# Reading a minibinder's interface with a DUF1311 protein

The starting design is a 72-residue minibinder with four helices, resting against a helical face of a DUF1311 domain-containing protein from Paracoccaceae.

Target sequence: MKVLAGSACAALVLGTMPVTAQEMRFDPTPLETCLASLEDPAASSDCIGRAAYGCMEQPMGETTPGMAFCLEGEFDQWDVKLNKAYQTLRSEYLEQDANRLQGAPALADALRDMQRGWIGFRDARCGFETAQWHGGTGSSPAFLGCMMQMTAEQTVYLWSVFHAGR

Starting design: MTKKEKMKEKIEKLVERFKKSFENDEPLSEEDLEEYQKIIKKGSEEDFLYLFKELKKRLPFKQFWEVKKSLL

The predicted pose of the binder on its target:
Amino acid sequence: MKVLAGSACAALVLGTMPVTAQEMRFDPTPLETCLASLEDPAASSDCIGRAAYGCMEQPMGETTPGMAFCLEGEFDQWDVKLNKAYQTLRSEYLEQDANRLQGAPALADALRDMQRGWIGFRDARCGFETAQWHGGTGSSPAFLGCMMQMTAEQTVYLWSVFHAGR
Amino acid sequence: MTKKEKMKEKIEKLVERFKKSFENDEPLSEEDLEEYQKIIKKGSEEDFLYLFKELKKRLPFKQFWEVKKSLL
């Protein structure tokens, strides 16, 4: 009994050891490799999820806490990329705004206003999608998956805007 | 201290000042915003990730995003 899978504490503990689960690691490399392999940057959306779903292949990755951990990892990865994409574009627009026609709207202000509004929309939309779980345990992976997806899509959008102005 | 350890210390001090500005209901100072911009413009993605992870540890989720919006 105790050595068998049923209720043997040692065997079940080895398969679900808290130290192993607490030491799950997020590897950003699958996303970076996917993005670096693209001939066309417009295909960057094909790479969304690569790090998170690779992370979920770990032993605890298909549990609710494991899925949330993995989705948050790639969400954090895209959030860094989004903020760098924003700052790159903002710097470009500040230079252009210095030479804008009198009365023309400032591009940097329009970008900032859009990005602030987008954060609010993303949070509300992901809150709405999460609410459909009625507070169940699937709420955390649903929220983080939505946050990851929308943040990645906004990053890809800002990259496309920057490249279009080249 | 190594260059990497110096950068982490700078980030930790900046993030603590961001937290204090929020707790005092004060806008982020011009000096702190300038330091943030230098880190974002010239730092690695690892430095940027560290900054946001440290900020996320110190603030509730909603307040973390309010600070992030104010950094725009």
């Amino acid at each position: 009994m105790k050595v068998l899978a049923g209720s043997a504490c040692a065997a079940l503990v080895l398969g679900t050891m808290p130290v192993t689960a607490q030491e799950m690691r997020f590897d950003p490399t699958p996303l970076e490799t996917c993005l670096a392999s693209l001939e066309d940057p417009a295909a960057s959306s094909d790479c969304i999820g690569r790090a998170a779903y690779g992370c979920m292949e770990q032993p605890m990755g298909e549990t609710t806490p494991g899925m949330a951990f993995c989705l948050e990892g790639e969400f954090d990865q895209w959030d860094v990329k989004l903020n760098k994409a924003y700052q790159t574009l903002r710097s470009e627009y500040l230079e252009q705004d210095a030479n804008r026609l009198q009365g023309a709207p400032a591009l940097a202000d329009a970008l900032r206003d859009m990005q602030r509004g987008w954060i609010g929309f993303r949070d509300a939309r992901c809150g709405f999608e999460t609410a459909q779980w009625h507070g169940g345990t699937g709420s955390s992976p649903a929220f983080l998956g939505c946050m990851m997806q929308m943040t990645a899509e906004q990053t890809v959008y800002l990259w496309s805007v920057f490249h279009a102005g080249r | 201290m190594t260059k990497k350890e110096k950068m982490k210390e700078k980030i930790e001090k900046l993030v603590e000042r961001f937290k204090k500005s929020f707790e005092n209901d004060e806008p982020l100072s011009e000096e702190d915003l300038e330091e943030y911009q230098k880190i974002i413009k010239k730092g690695s993605e690892e430095d940027f990730l560290y900054l946001f992870k440290e900020l996320k540890k110190r603030l509730p989720f909603k307040q973390f995003w309010e600070v992030k919006k104010s950094l725009l």

The binder's third helix lays F48, L49 and F52 on the patch around target V80 and N83, while I40 in its second helix meets target Q87. Its fourth helix and tail reach target Y86, R116 and I119. Binder E45 forms a salt bridge with target K81, K56 with target E72 and D76, and K68 with target D79.

All structures and binding changes here are computational predictions, not experimental observations.

## Step 1: Q37R and F48I

Binder Q37 grazes target Q87, and F48 lies against target V80, N83 and K84. What happens with arginine at 37 and isoleucine at 48?

The variant is predicted to bind far more tightly and becomes the current lead. R37 rests against target Q87 and R90, despite the latter's like charge. I48 keeps target V80 and K84, and binder K41 gains hydrogen bonds to target K84 and S91. The smaller isoleucine may let the second helix settle closer, though either substitution could be responsible.

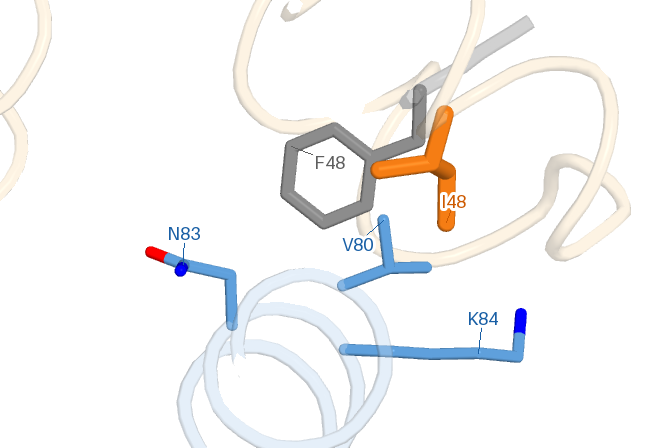
F48I beside target V80, N83 and K84, with the old side chain gray, the new one orange and target residues blue. Here and below, any dashes link polar atoms that lie close in one sampled model; some don't hold up in repeat predictions, and the text doesn't count them.

## Step 2: E45P and L72F

Binder E45 pairs with target K81, while the terminal L72 touches target Y86, Q115 and R116. How do proline and phenylalanine fare in their places?

Computed binding goes down sharply, and the variant cannot be placed reliably on the target. Proline has neither a charge nor a backbone NH, so it may cost the salt bridge and disturb the third helix. The share due to F72 is unknown.

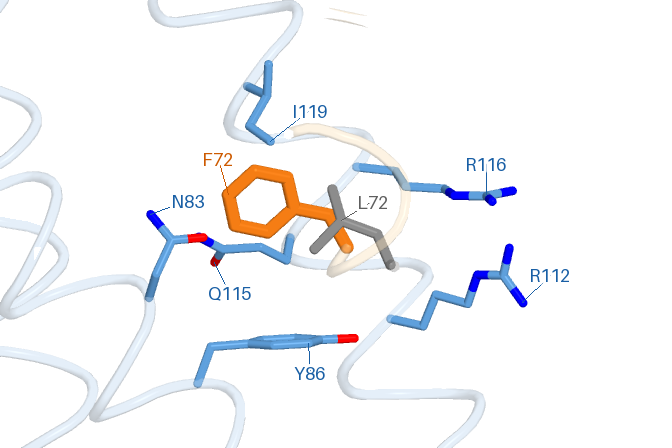
L72F overlaid on the earlier pose, near target Y86, Q115 and R116.

## Step 3: K4E and L72P

Binder K4, in the first helix, has no lasting target contact, whereas L72 makes a backbone hydrogen bond with target R116. What follows from reversing the first one's charge and making the second proline?

The pair scores far below the current lead. P72 keeps that hydrogen bond and touches target Y86, Q115 and I119, so the contacts do not explain the drop.

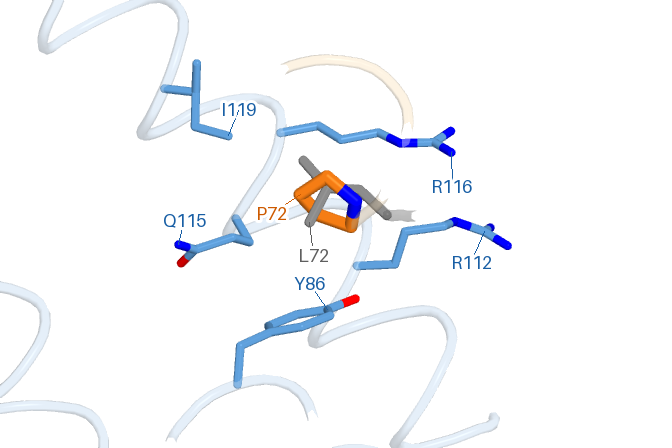
L72P among target Y86, Q115, R116 and I119.

## Step 4: L49E and L72G

Binder L49 leans on target V80, and L72 on target Y86, Q115 and R116. What comes of trading these leucines for glutamate and glycine?

Computed binding goes up, making this the current lead. Both new residues touch the target only lightly, and R37 leaves target R90, but binder L71 now lies against target Y86, R112 and Q115. Glycine may make room for its neighbour to cover that patch, although its effect is not separated from that of L49E.

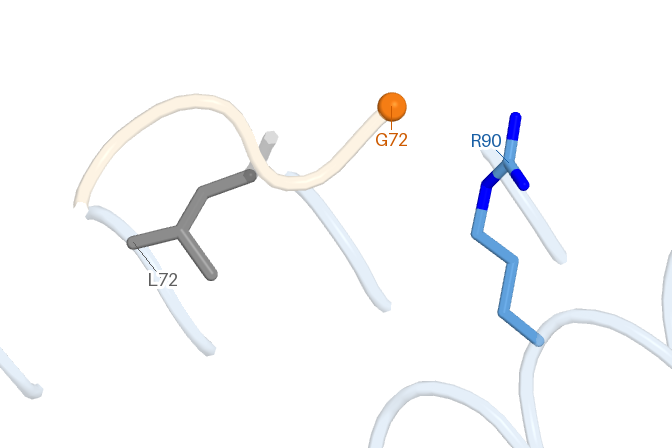
L72G near target R90, with the old binder overlaid on the new pose.

## Step 5: I48K and E49A

Binder I48 sits against target V80 and K84, and E49 just brushes V80. How does the third helix take lysine and alanine here?

The variant is predicted to bind much more weakly, with no dependable bound arrangement. Lysine would put a positive charge beside target K84 and against nonpolar V80, which makes it the likelier cause.

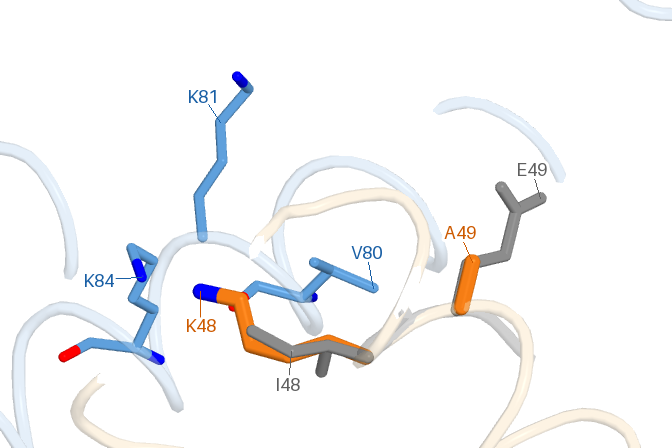
I48K and E49A overlaid on the earlier pose, beside target V80, K81 and K84.

## Step 6: R37N and F52Y

Binder R37 contacts target Q87, and F52 covers target D79, V80 and N83. What if the first shortens to asparagine and the second gains a hydroxyl?

Together they are predicted to be very harmful, and the binder's placement becomes uncertain. A buried hydroxyl may lack a hydrogen-bond partner, or asparagine may fall short of target Q87.

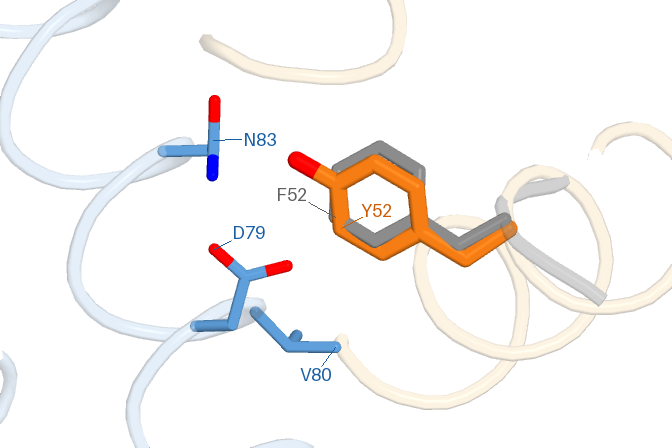
F52Y overlaid on the earlier pose, by target D79, V80 and N83.

## Step 7: I48Y and K68Q

Binder I48 meets target V80 and K84, while K68 bridges to target D79. Where do tyrosine and glutamine leave the design?

It scores far below the current lead and has no trustworthy modelled position. Tyrosine could crowd the site, and neutral glutamine cannot keep the salt bridge. Either might account for the loss.

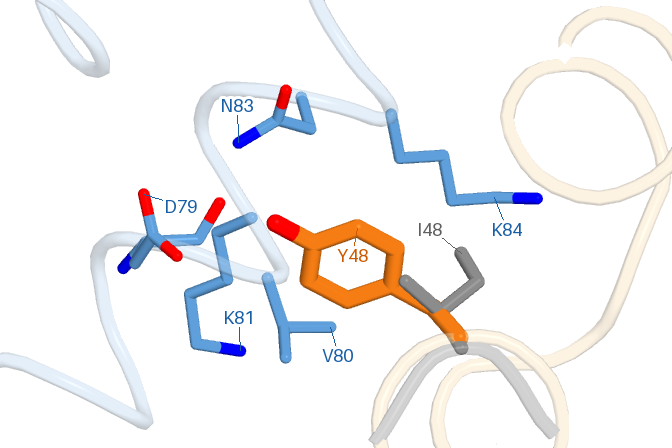
I48Y overlaid on the earlier pose, near target V80, N83 and K84.

## Step 8: E45P and P60S

Binder E45 touches target V80 and K81, while P60 lies in a loop without steady target contact. What is the effect of adding a proline at 45 and replacing the one at 60 with serine?

Computed binding falls steeply, leaving the complex poorly defined. E45P has now lost with two different partners, which suggests that the glutamate or its helix geometry matters.

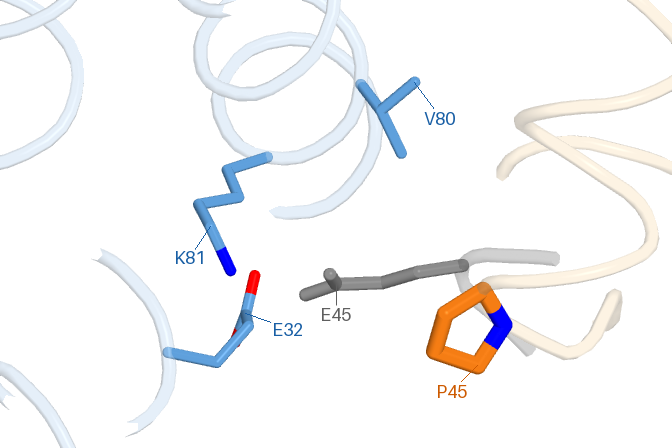
E45P with target E32, V80 and K81.

## Step 9: I48K and G72F

Binder I48 rests on target V80 and K84, and G72 skims target Y86, R90 and R112. How does lysine at 48 do alongside phenylalanine at 72?

Much weaker binding is predicted, and no clear docking emerges. The substitution shared with step 5 again casts suspicion on a charge at 48, so little can be concluded about F72.

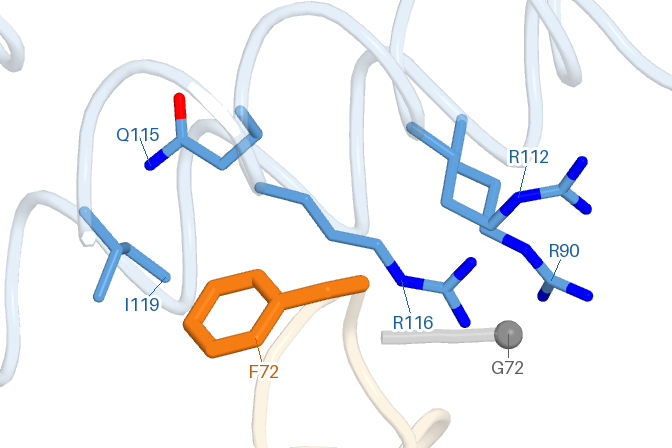
G72F overlaid on the earlier pose, near target R112, Q115 and R116.

## Step 10: E45D and L71N

Binder E45 pairs with target K81, and L71 nestles against target Y86, R112, Q115 and R116. What do aspartate and asparagine do here?

This combination is predicted to be strongly harmful, and its contacts cannot be assigned with confidence. Aspartate keeps the charge but may lack the reach, while polar asparagine probably replaces leucine's nonpolar contact poorly.

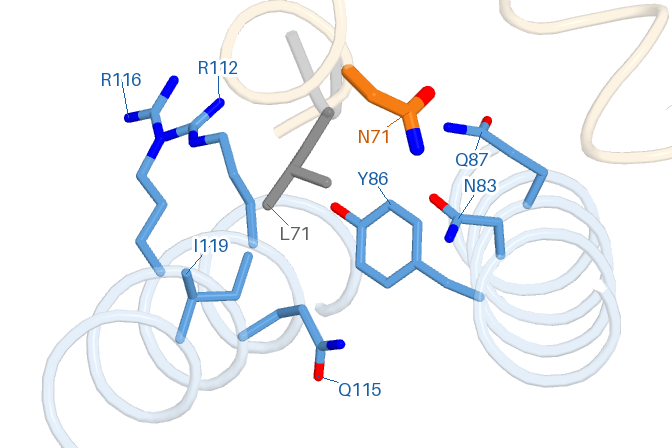
L71N overlaid on the earlier pose, among target Y86, R112, Q115 and R116.

## Step 11: E34Q and I48F

Binder E34, in the second helix, forms a salt bridge with target R90, and I48 adjoins target V80 and K84. What happens when 34 turns neutral and 48 returns to phenylalanine?

The variant scores far below the current lead, without a settled binding mode. That fits a preference for isoleucine at 48, but losing the salt bridge could also explain it.

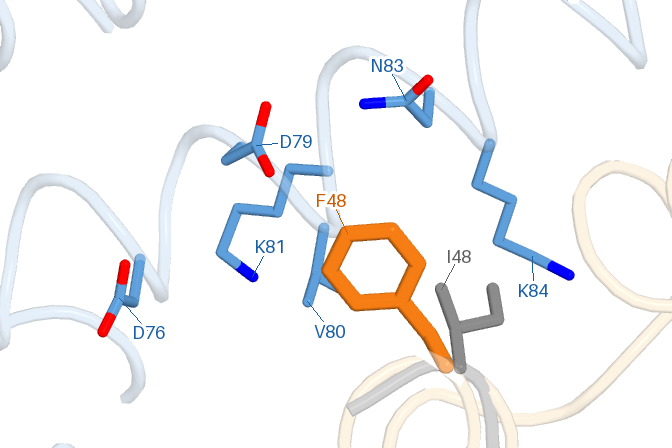
I48F overlaid on the earlier pose, beside target V80, N83 and K84.

## Step 12: Y36F and R37Q

Binder Y36 makes no consistent target contact, while R37 lies along target Q87, near R90. How does the design respond to losing the tyrosine hydroxyl and regaining glutamine at 37?

Computed binding goes down a long way, and the pose is uncertain. Both replacements of R37 have accompanied large losses, hinting that its long side chain is useful. Y36 might also support the binder's own fold.

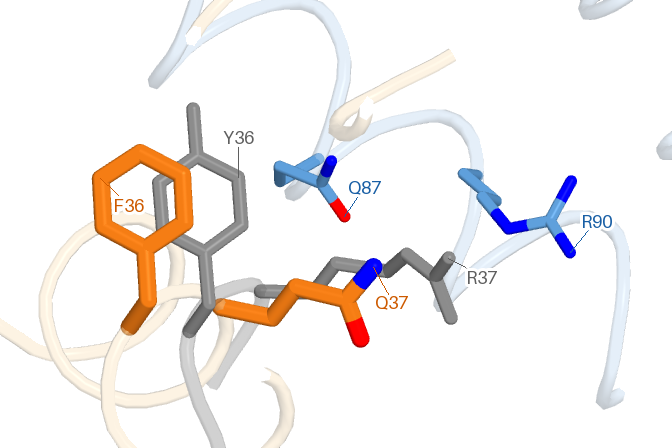
R37Q and Y36F with target Q87 and R90.

## Step 13: I48M and K56R

Binder I48 touches target V80 and K84, and K56 pairs with target E72. What results from methionine and arginine, which each preserve the chemical class?

The design is predicted to bind far more weakly, with no reliable placement. Shape may matter as well as class: methionine is more flexible than branched isoleucine, and arginine forms salt bridges with a different geometry from lysine.

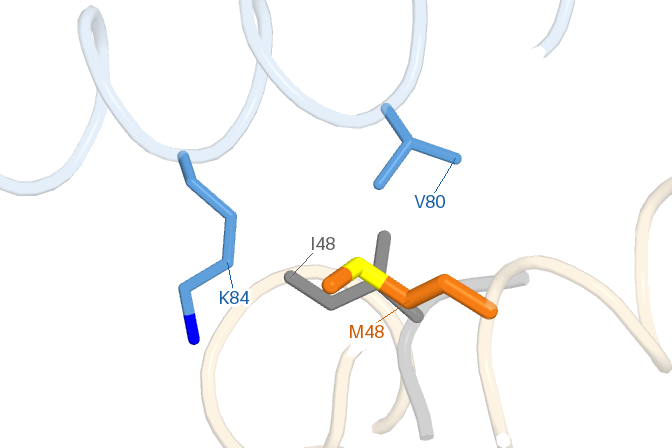
I48M beside target V80 and K84.

## Step 14: E49A and G72W

Binder E49 only grazes target V80, as G72 does target Y86, R90 and R112. What about alanine at 49 with tryptophan at 72?

The pair is predicted to be helpful and gives the new current lead. A49 remains marginal. W72 lies against target Y86, Q115 and I119, with a hydrogen bond to target N83 and a backbone one to R116. Binder L71 shifts to target N83, and K41 gains contact with target T88. Tryptophan plausibly helps by combining a broad ring with a hydrogen-bond donor, though alanine may contribute by removing a charge.

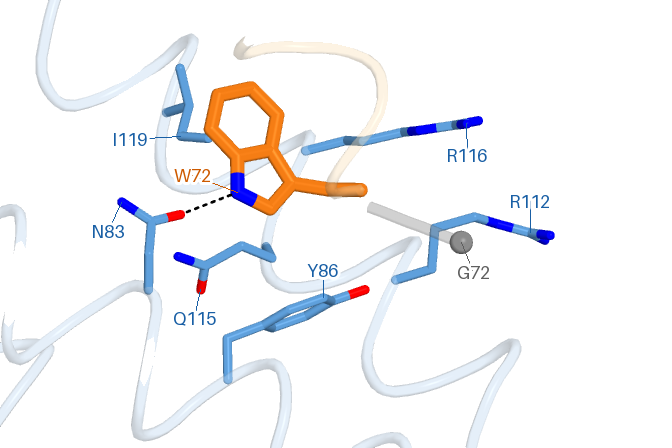
G72W among target N83, Y86, Q115, R116 and I119, with the old binder overlaid on the new pose.

## Step 15: I40S and A49R

Binder I40 presses against target N83 and Q87, while A49 sits at the edge of target V80. How do serine and arginine compare?

They score far below the current lead, and the bound geometry is unresolved. Serine may leave a gap under the second helix, or arginine may be unwelcome beside nonpolar V80.

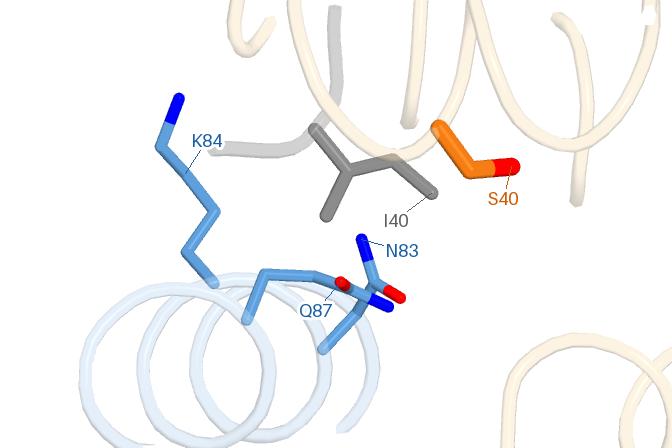
I40S near target N83, K84 and Q87.

## Step 16: I40Q and A49V

With binder I40 still against target N83 and Q87, and A49 near target V80, what do glutamine and valine bring?

Computed binding drops heavily, with no convincing fit to the target. Two polar replacements of different sizes suggest that 40 needs a nonpolar side chain, although position 49 changes both times.

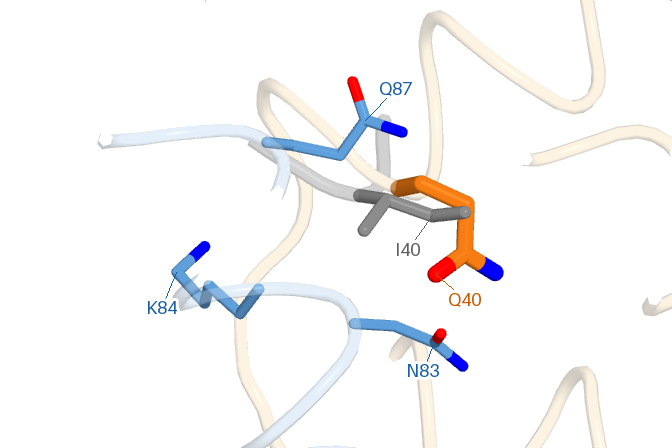
I40Q near target N83, K84 and Q87.

## The highest-ranked design

The step 14 variant is the best overall and is predicted to bind far more tightly than the start. It differs from the start by Q37R, F48I, L49A and L72W.

Final sequence: MTKKEKMKEKIEKLVERFKKSFENDEPLSEEDLEEYRKIIKKGSEEDIAYLFKELKKRLPFKQFWEVKKSLW

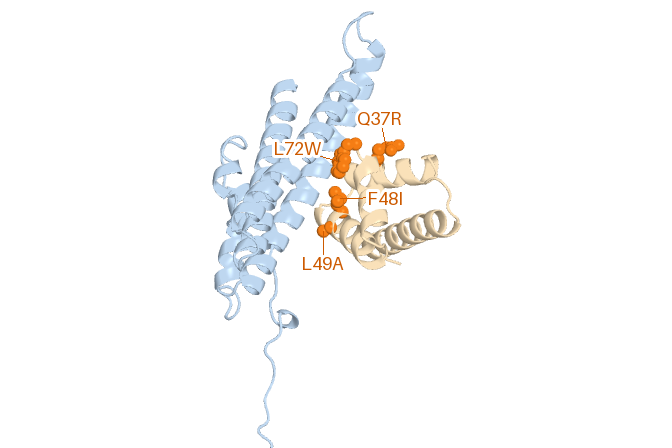
The final complex, with the target pale blue, the binder pale orange and side chains that differ from the start as orange spheres.

## What this target wants from a binder

The substitutions come in pairs, so preferences at single positions are inferences. At the centre, the predictions favor nonpolar binder residues over target V80, N83, K84 and Q87: isoleucine at 40 and 48, and phenylalanine at 52.

Around them, the favored design keeps binder E45 opposite target K81, K56 opposite target E72 and D76, and K68 opposite target D79. Long, basic binder residues at 37 and 41 line target Q87. At the tail, the predictions favor covering target Y86 and Q115, best with W72 beside L71, or with L71 itself when 72 is glycine. Binder position 49 is peripheral and accepts alanine or glutamate.

The predictions argue against polar residues at binder positions 40 and 71, proline at 45 or 72, and lysine, methionine or aromatic rings at 48. Even conservative substitutions at 45, 52 and 56 deserve caution, since each accompanies a large computed loss.